# Interface substitutions in a nanobody against an oomycete La-type protein

The target is an HTH La-type RNA-binding domain-containing protein from Oomycota.

Target sequence: MAICSEFFLSPDNLVRDTFLRQHMDVDGYVPVAFVGSFQSVYSMHQDYPSLLAAMKTSTVLEFDEKNEKVRPADWKKWLWPTADGQYGVPRYIKVTDDASA

Starting nanobody sequence: EVQLVESGGGLVQPGGSLRLSCAASGRTSSIILLGWFRQAPGQEREFVALIRGSGTPLDYSDSAKGRFTISRDNAKNTVYLQMNSLKPEDTGVYFCAALTLSRPYDFYWGQGTQVTVSS

Predicted starting complex, target first:
Amino acid sequence: MAICSEFFLSPDNLVRDTFLRQHMDVDGYVPVAFVGSFQSVYSMHQDYPSLLAAMKTSTVLEFDEKNEKVRPADWKKWLWPTADGQYGVPRYIKVTDDASA
Amino acid sequence: EVQLVESGGGLVQPGGSLRLSCAASGRTSSIILLGWFRQAPGQEREFVALIRGSGTPLDYSDSAKGRFTISRDNAKNTVYLQMNSLKPEDTGVYFCAALTLSRPYDFYWGQGTQVTVSS
């Protein structure tokens, strides 16, 4: 059940939640662990694997399972400008042994 | 600094109905999400229904769909849960919850109201 995460990444929240938007990477993603640290999200998913499983079942969030990050479907308009005139923070990447090859 | 007070719980027979109320006070203008959770003895608190601060329902749990309706009045300070076709498995303490746009994005909780469905 990813209902709180889905709400946080919905337009209803994103129009006002500049803190969350400032954490979106260039492709609109935030780490699942970042959203999972919100107390309302944590109270519903204290176990990280259960939060990942809930993200897989979401029909409103796009889930990058390899890098364990999520984004809203219409993500481009939510990106936050950086000081150098770009948009979004550097891409979140989960480092694995396969990445080192 | 949001306070929530539930009312409307009680004892009802299977198939019956109850209407729960949640009165919000304090800094209610900062509320972005309101809802109902429930907890049976020895179980984790579970989501029942959520409504946006604007008054539009957001979602229902699978167990609530088709039987429960979340709503609020135009004043934005009271949220209702209309519970129909009640079953013994609906028994538990029902908590009102509110989420504000402030870190650490935690729910404010009411004290709960007991709902008991038994013949």

All structures and outcomes described here come from computation, not from experiment.

## CDR3 at the target's aromatic patch

Trial 1 introduces Y105N into the starting design (numbering is sequential along each chain). Binder Tyr105, in CDR3, lies against target Phe8, Asp17, Phe19 and Phe38 and hydrogen-bonds to Asp17 and, through its backbone, to Ser40. The substitution is predicted to strongly disfavor binding. No reliable complex emerges, probably because asparagine is too small and polar for this aromatic site.

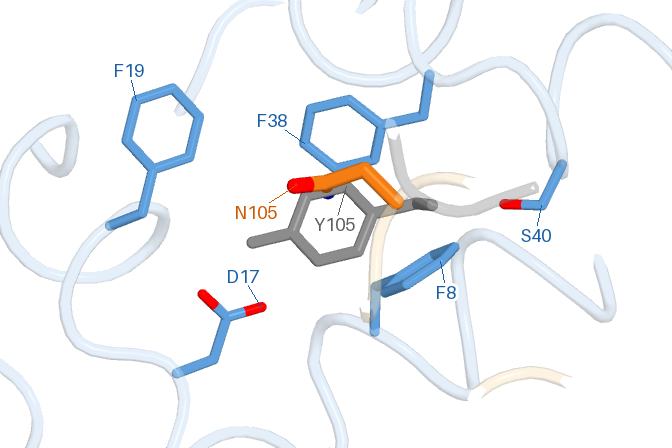
Y105N, with the old side chain gray, the new one orange, and target Phe8, Asp17, Phe19, Phe38 and Ser40 blue. Throughout, dashed lines are the polar contacts of just the one model drawn; only those that persist from model to model count as bonds in the text.

Trial 2 tests L99K at a CDR3 leucine resting on target Phe7 and Phe8. There is reason to expect much weaker binding. The variant cannot be placed with confidence, plausibly because burying a charge beside two phenylalanines is costly.

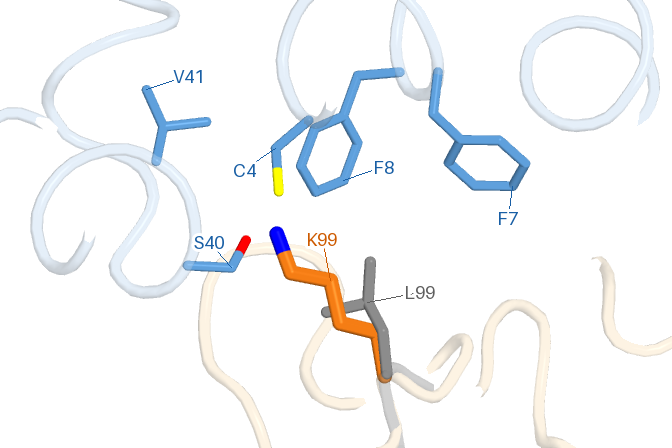
L99K overlaid on the earlier pose, near target Phe7, Phe8 and Ser40.

## CDR2 and CDR3 around the target's N-terminal helix

Trial 3 combines D59Q in CDR2 with R103N in CDR3. Binder Asp59 touches target Ile3, and binder Arg103 touches target Phe19. Predicted affinity rises, and the double variant becomes the working design. The pose shifts: Gln59 contacts target Met1 as well as Ile3, while Asn103 has no stable partner. Framework Phe37 reaches target Ser43, and framework Glu44 reaches target Tyr42 and Gln46. Binder Arg52 loses its salt bridge to target Asp12, and binder Leu33 and Leu58 leave target Phe7. The new seating may explain the gain, which cannot be assigned to either substitution alone.

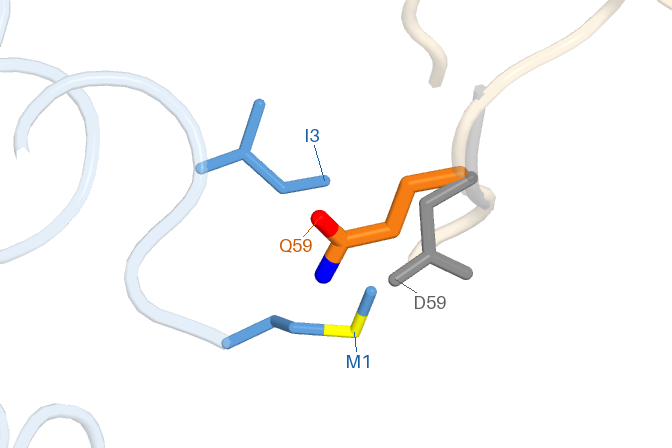
D59Q beside target Met1 and Ile3, with the old binder overlaid on the new pose.

Trial 4 makes L99V in CDR3, where the leucine now only grazes target Ser40. The variant shows a large computed loss in affinity and has no dependable pose. So marginal a contact does not explain this, although leucine may help shape the loop in a way that neither valine nor lysine can.

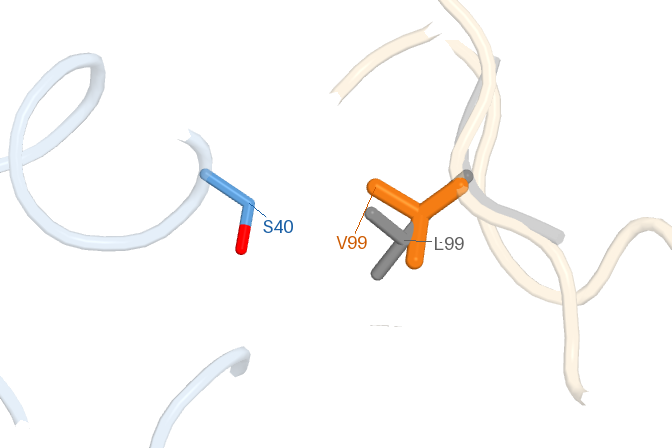
L99V beside target Ser40.

Trial 5 introduces L58I at a CDR2 leucine that contacts target Ile3. Taken on its own, it appears to favor binding in the model, and it is carried forward. Ile58 merely brushes target Met1, but its binder neighbors gain: Pro57 meets target Ile3, and Gln59 hydrogen-bonds to the Met1 backbone. CDR1 Leu33 also reaches target Cys4. The benefit therefore seems indirect, perhaps because the β-branched side chain repositions this stretch of CDR2.

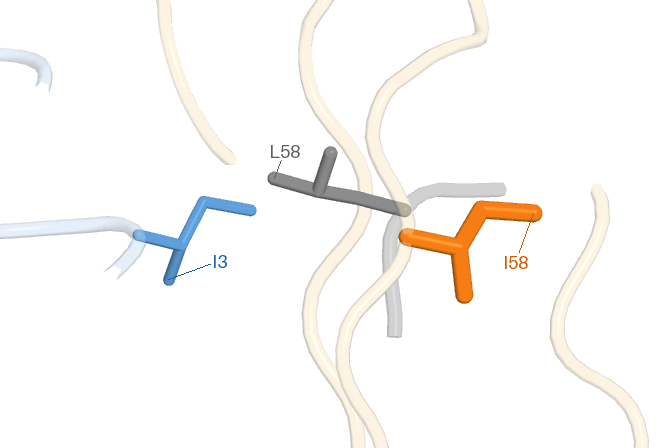
L58I beside target Ile3.

Trial 6 tests F107M in CDR3, where the ring sits against target Cys4, Ser40 and Ser43. Relative to the working design, the variant is predicted to be a poorer binder. Met107 retains only Ser40, and the contacts of binder Leu33 with target Cys4 and binder Asp106 with target Gln39 disappear. A flexible chain probably covers this surface less well than a flat ring.

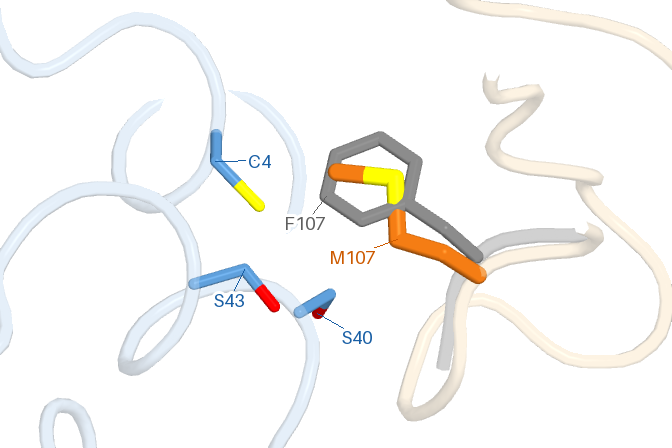
F107M with target Cys4, Ser40 and Ser43.

Trial 7 makes Q59R in CDR2. The glutamine lies against target Met1 and Ile3 and hydrogen-bonds to the backbone of both. The substitution is modelled as strongly disfavoring binding. Arg59 still touches Met1 but loses Ile3 and both hydrogen bonds, and new binder contacts with target Gln39 and Ser40 do not compensate. Glutamine's amide can accept as well as donate hydrogen bonds, which may suit this backbone better than arginine's longer, donor-only side chain.

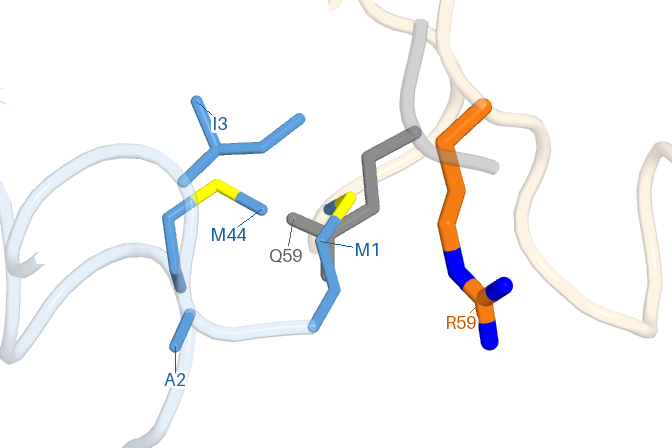
Q59R with target Met1, Ala2, Ile3 and Met44.

Trial 8 introduces P57W at a CDR2 proline that also contacts target Met1 and Ile3. Binding is expected to be much weaker. Trp57 keeps only Ile3, and binder Gln59 loses its hydrogen bond to that residue's backbone. The added bulk, or the loss of proline's rigidity, may disturb the local fit.

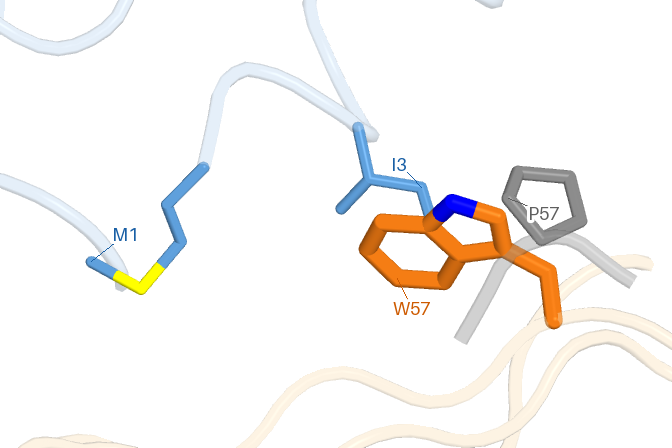
P57W with target Met1 and Ile3.

## CDR3 alongside target Gln39 and Ser40

Trial 9 tests Y105I. In the working design, the tyrosine retains its three target phenylalanines and its hydrogen bond to Asp17, and pairs backbone to backbone with target Gln39 and Ser40. Predicted affinity falls sharply, and no credible complex is obtained. Hydrophobicity alone seems insufficient here without the reach and flat face of a ring.

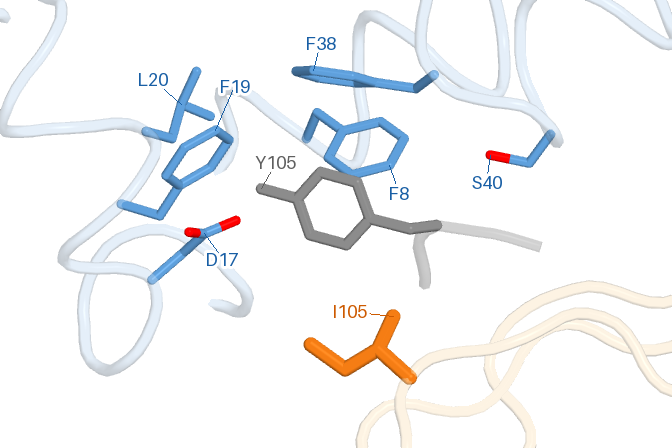
Y105I overlaid on the earlier pose, with target Phe8, Asp17, Phe19 and Phe38.

Trial 10 makes D106H at the adjacent aspartate, which rests against target Gln39. The variant shows a large loss in computed affinity. Its placement is uncertain, and that one contact does not reveal whether charge, size or loop shape is responsible.

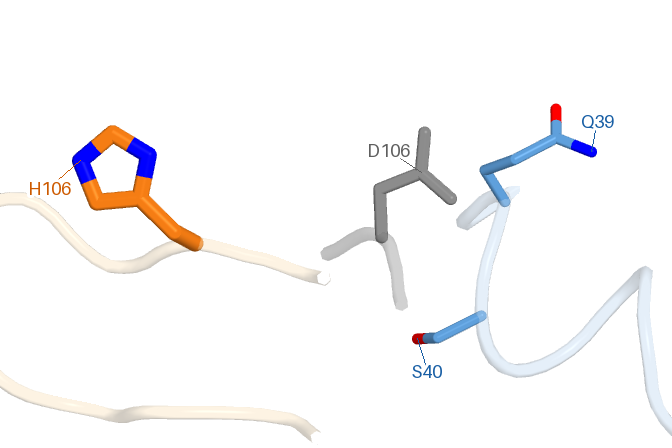
D106H overlaid on the earlier pose, with target Gln39 and Ser40.

Trial 11, Y105F, removes only the hydroxyl from the tyrosine that sits among target Phe8, Asp17, Phe19 and Phe38. In isolation, this change appears to disfavor modelled binding. Phe105 keeps Phe8, Phe38 and the backbone pairing, but loses Phe19 and all contact with Asp17. The penalty is smaller than with isoleucine, suggesting that the ring supplies much of the fit and the hydroxyl adds a useful polar anchor.

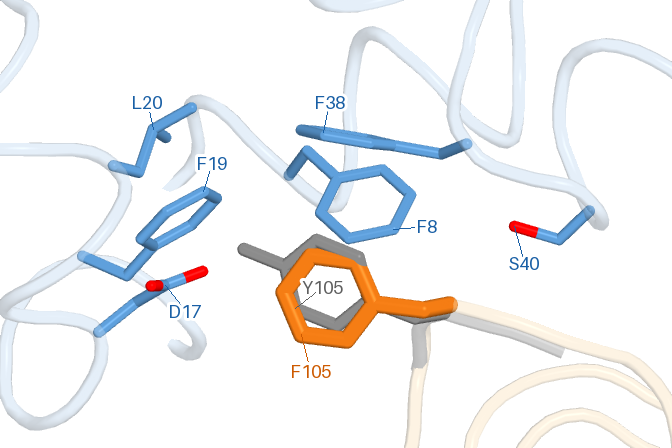
Y105F with target Phe8, Asp17, Phe19 and Phe38.

Trial 12, F107Y, adds a hydroxyl to the ring that contacts target Cys4, Ser40 and Ser43. Compared with the working design, the variant is predicted to be a far poorer binder. No trustworthy pose results; the site may lack room for the hydroxyl or a well-placed partner for it.

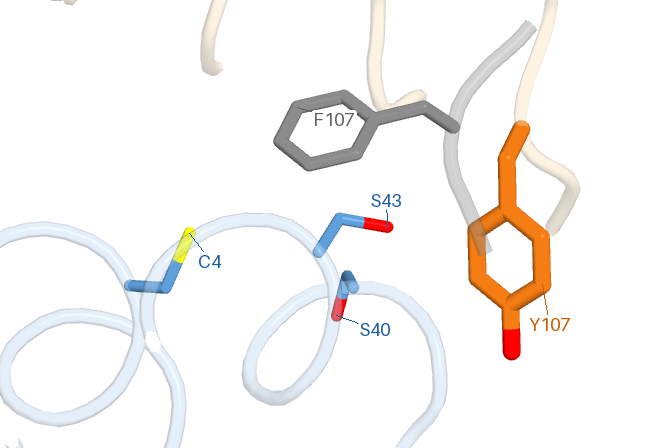
F107Y overlaid on the earlier pose, with target Cys4, Ser40 and Ser43.

Trial 13 introduces P104V. This CDR3 proline touches target Phe7 and Phe8, and its backbone hydrogen-bonds to target Ser40. The substitution is predicted to favor binding and joins the working design. Val104 itself contacts only Phe8, which binder Leu99 now also reaches. The backbones of binder Tyr105 and Phe107 gain hydrogen bonds to target Ser40 and Gln39, respectively, although binder Leu101 and Phe107 give up some packing. Releasing proline's constraint may let the loop settle more favorably.

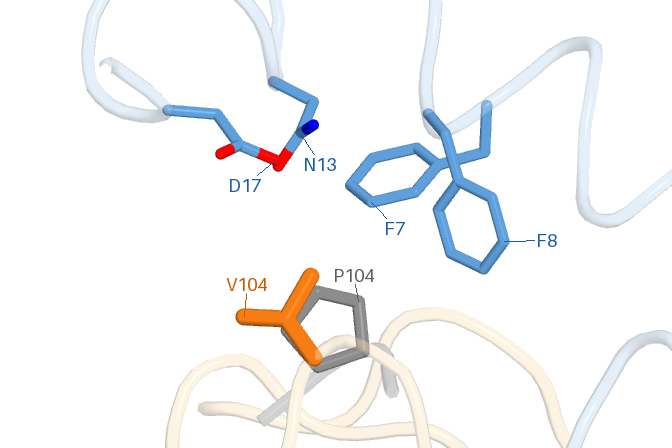
P104V with target Phe7, Phe8, Asn13 and Asp17.

Trial 14 applies Y105N to this altered loop, where the tyrosine contacts target Phe8, Phe19 and Phe38 and hydrogen-bonds to Asp17 and Ser40. There is reason to expect far weaker binding. Asn105 pairs with the backbone of target Gln39 and Ser40 but loses the phenylalanines and Asp17, implying that backbone pairing cannot replace the side chain's contribution.

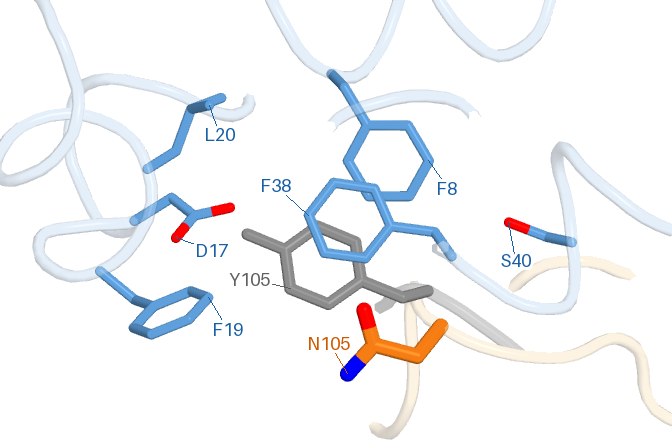
Y105N with target Phe8, Asp17, Phe19, Phe38 and Ser40.

Trial 15 tests F107L. The phenylalanine now lies on target Ser40 and Ser43, with its backbone hydrogen-bonded to target Gln39. Computed affinity drops steeply, and the binder's position is unresolved. Together with the methionine and tyrosine results, this points to a preference for an unsubstituted aromatic ring.

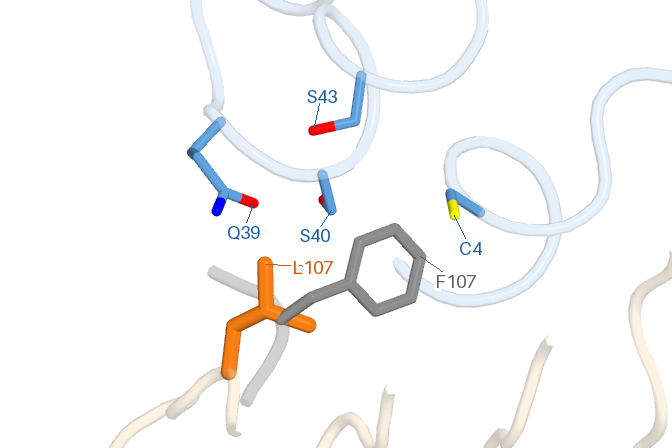
F107L overlaid on the earlier pose, with target Cys4, Gln39, Ser40 and Ser43.

## The surface near target Phe7 and Arg16

Trial 16 makes L101I at a CDR3 leucine in glancing contact with target Arg16. The variant shows a large predicted loss in affinity. Ile101 reaches target Phe7, and other contacts form, but binder Leu33 leaves target Cys4, binder Pro57 leaves target Met1, and binder Gln59 loses its hydrogen bond to target Ile3. Branching nearer the backbone may shift the binder enough to loosen its hold on the target's N-terminus.

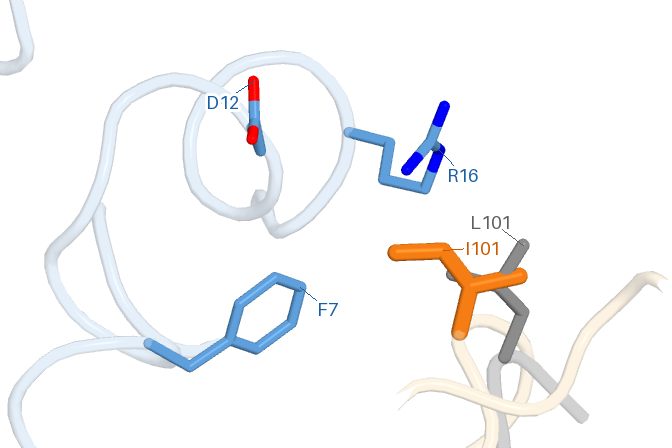
L101I with target Phe7, Asp12 and Arg16.

Trial 17 introduces R52L in CDR2, where the arginine lies against target Phe7. Relative to the working design, the variant is expected to bind less well. Leu52 scarcely reaches Phe7, and binder Pro57 loses target Met1. Arginine's length and planar end probably suit the aromatic face better.

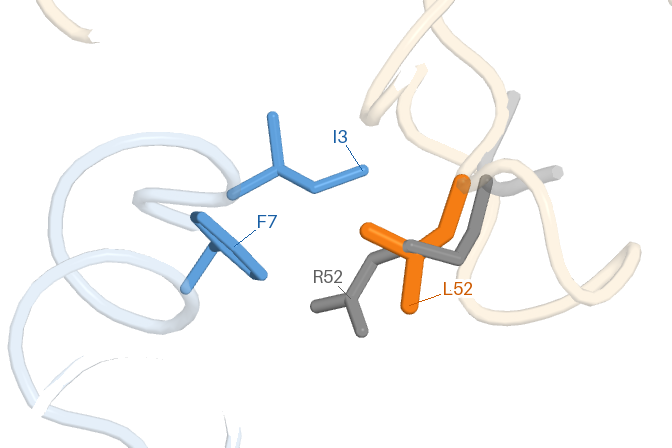
R52L with target Ile3 and Phe7.

## The interface as a whole

The best design carries L58I, D59Q, R103N and P104V. It is predicted to bind far better than the starting nanobody, and its interface is modelled with confidence.

Final sequence: EVQLVESGGGLVQPGGSLRLSCAASGRTSSIILLGWFRQAPGQEREFVALIRGSGTPIQYSDSAKGRFTISRDNAKNTVYLQMNSLKPEDTGVYFCAALTLSNVYDFYWGQGTQVTVSS

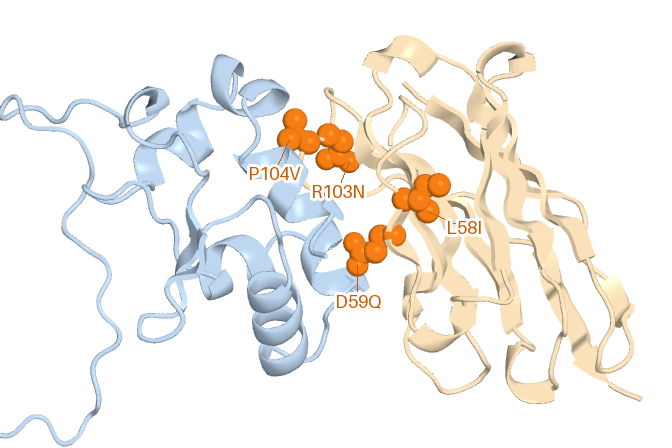
The final complex, with the target pale blue, the binder pale orange and side chains that differ from the start as orange spheres.

The predictions favor a binder anchored in two regions. In CDR3, they favor tyrosine at 105, with its ring among target Phe8, Phe19 and Phe38 and its hydroxyl at Asp17, and phenylalanine at 107 over target Ser40 and Ser43. Around these, they prefer valine to proline at 104, along with aspartate at 106 and leucine at 99 and 101. In CDR2, they favor proline at 57 and a neutral amide at 59 against target Met1 and Ile3, a supporting isoleucine at 58, and a long arginine at 52 against target Phe7. The separate value of binder Asn103 is untested.

The changes to avoid are removing either CDR3 anchor ring, adding a hydroxyl at 107 or deleting the one at 105, placing positive charge at 59 or 99, and adding bulk at 57. Even conservative exchanges at the lightly contacting leucines 99 and 101 carry large predicted penalties, so sparse contact does not mean that a position is free to vary.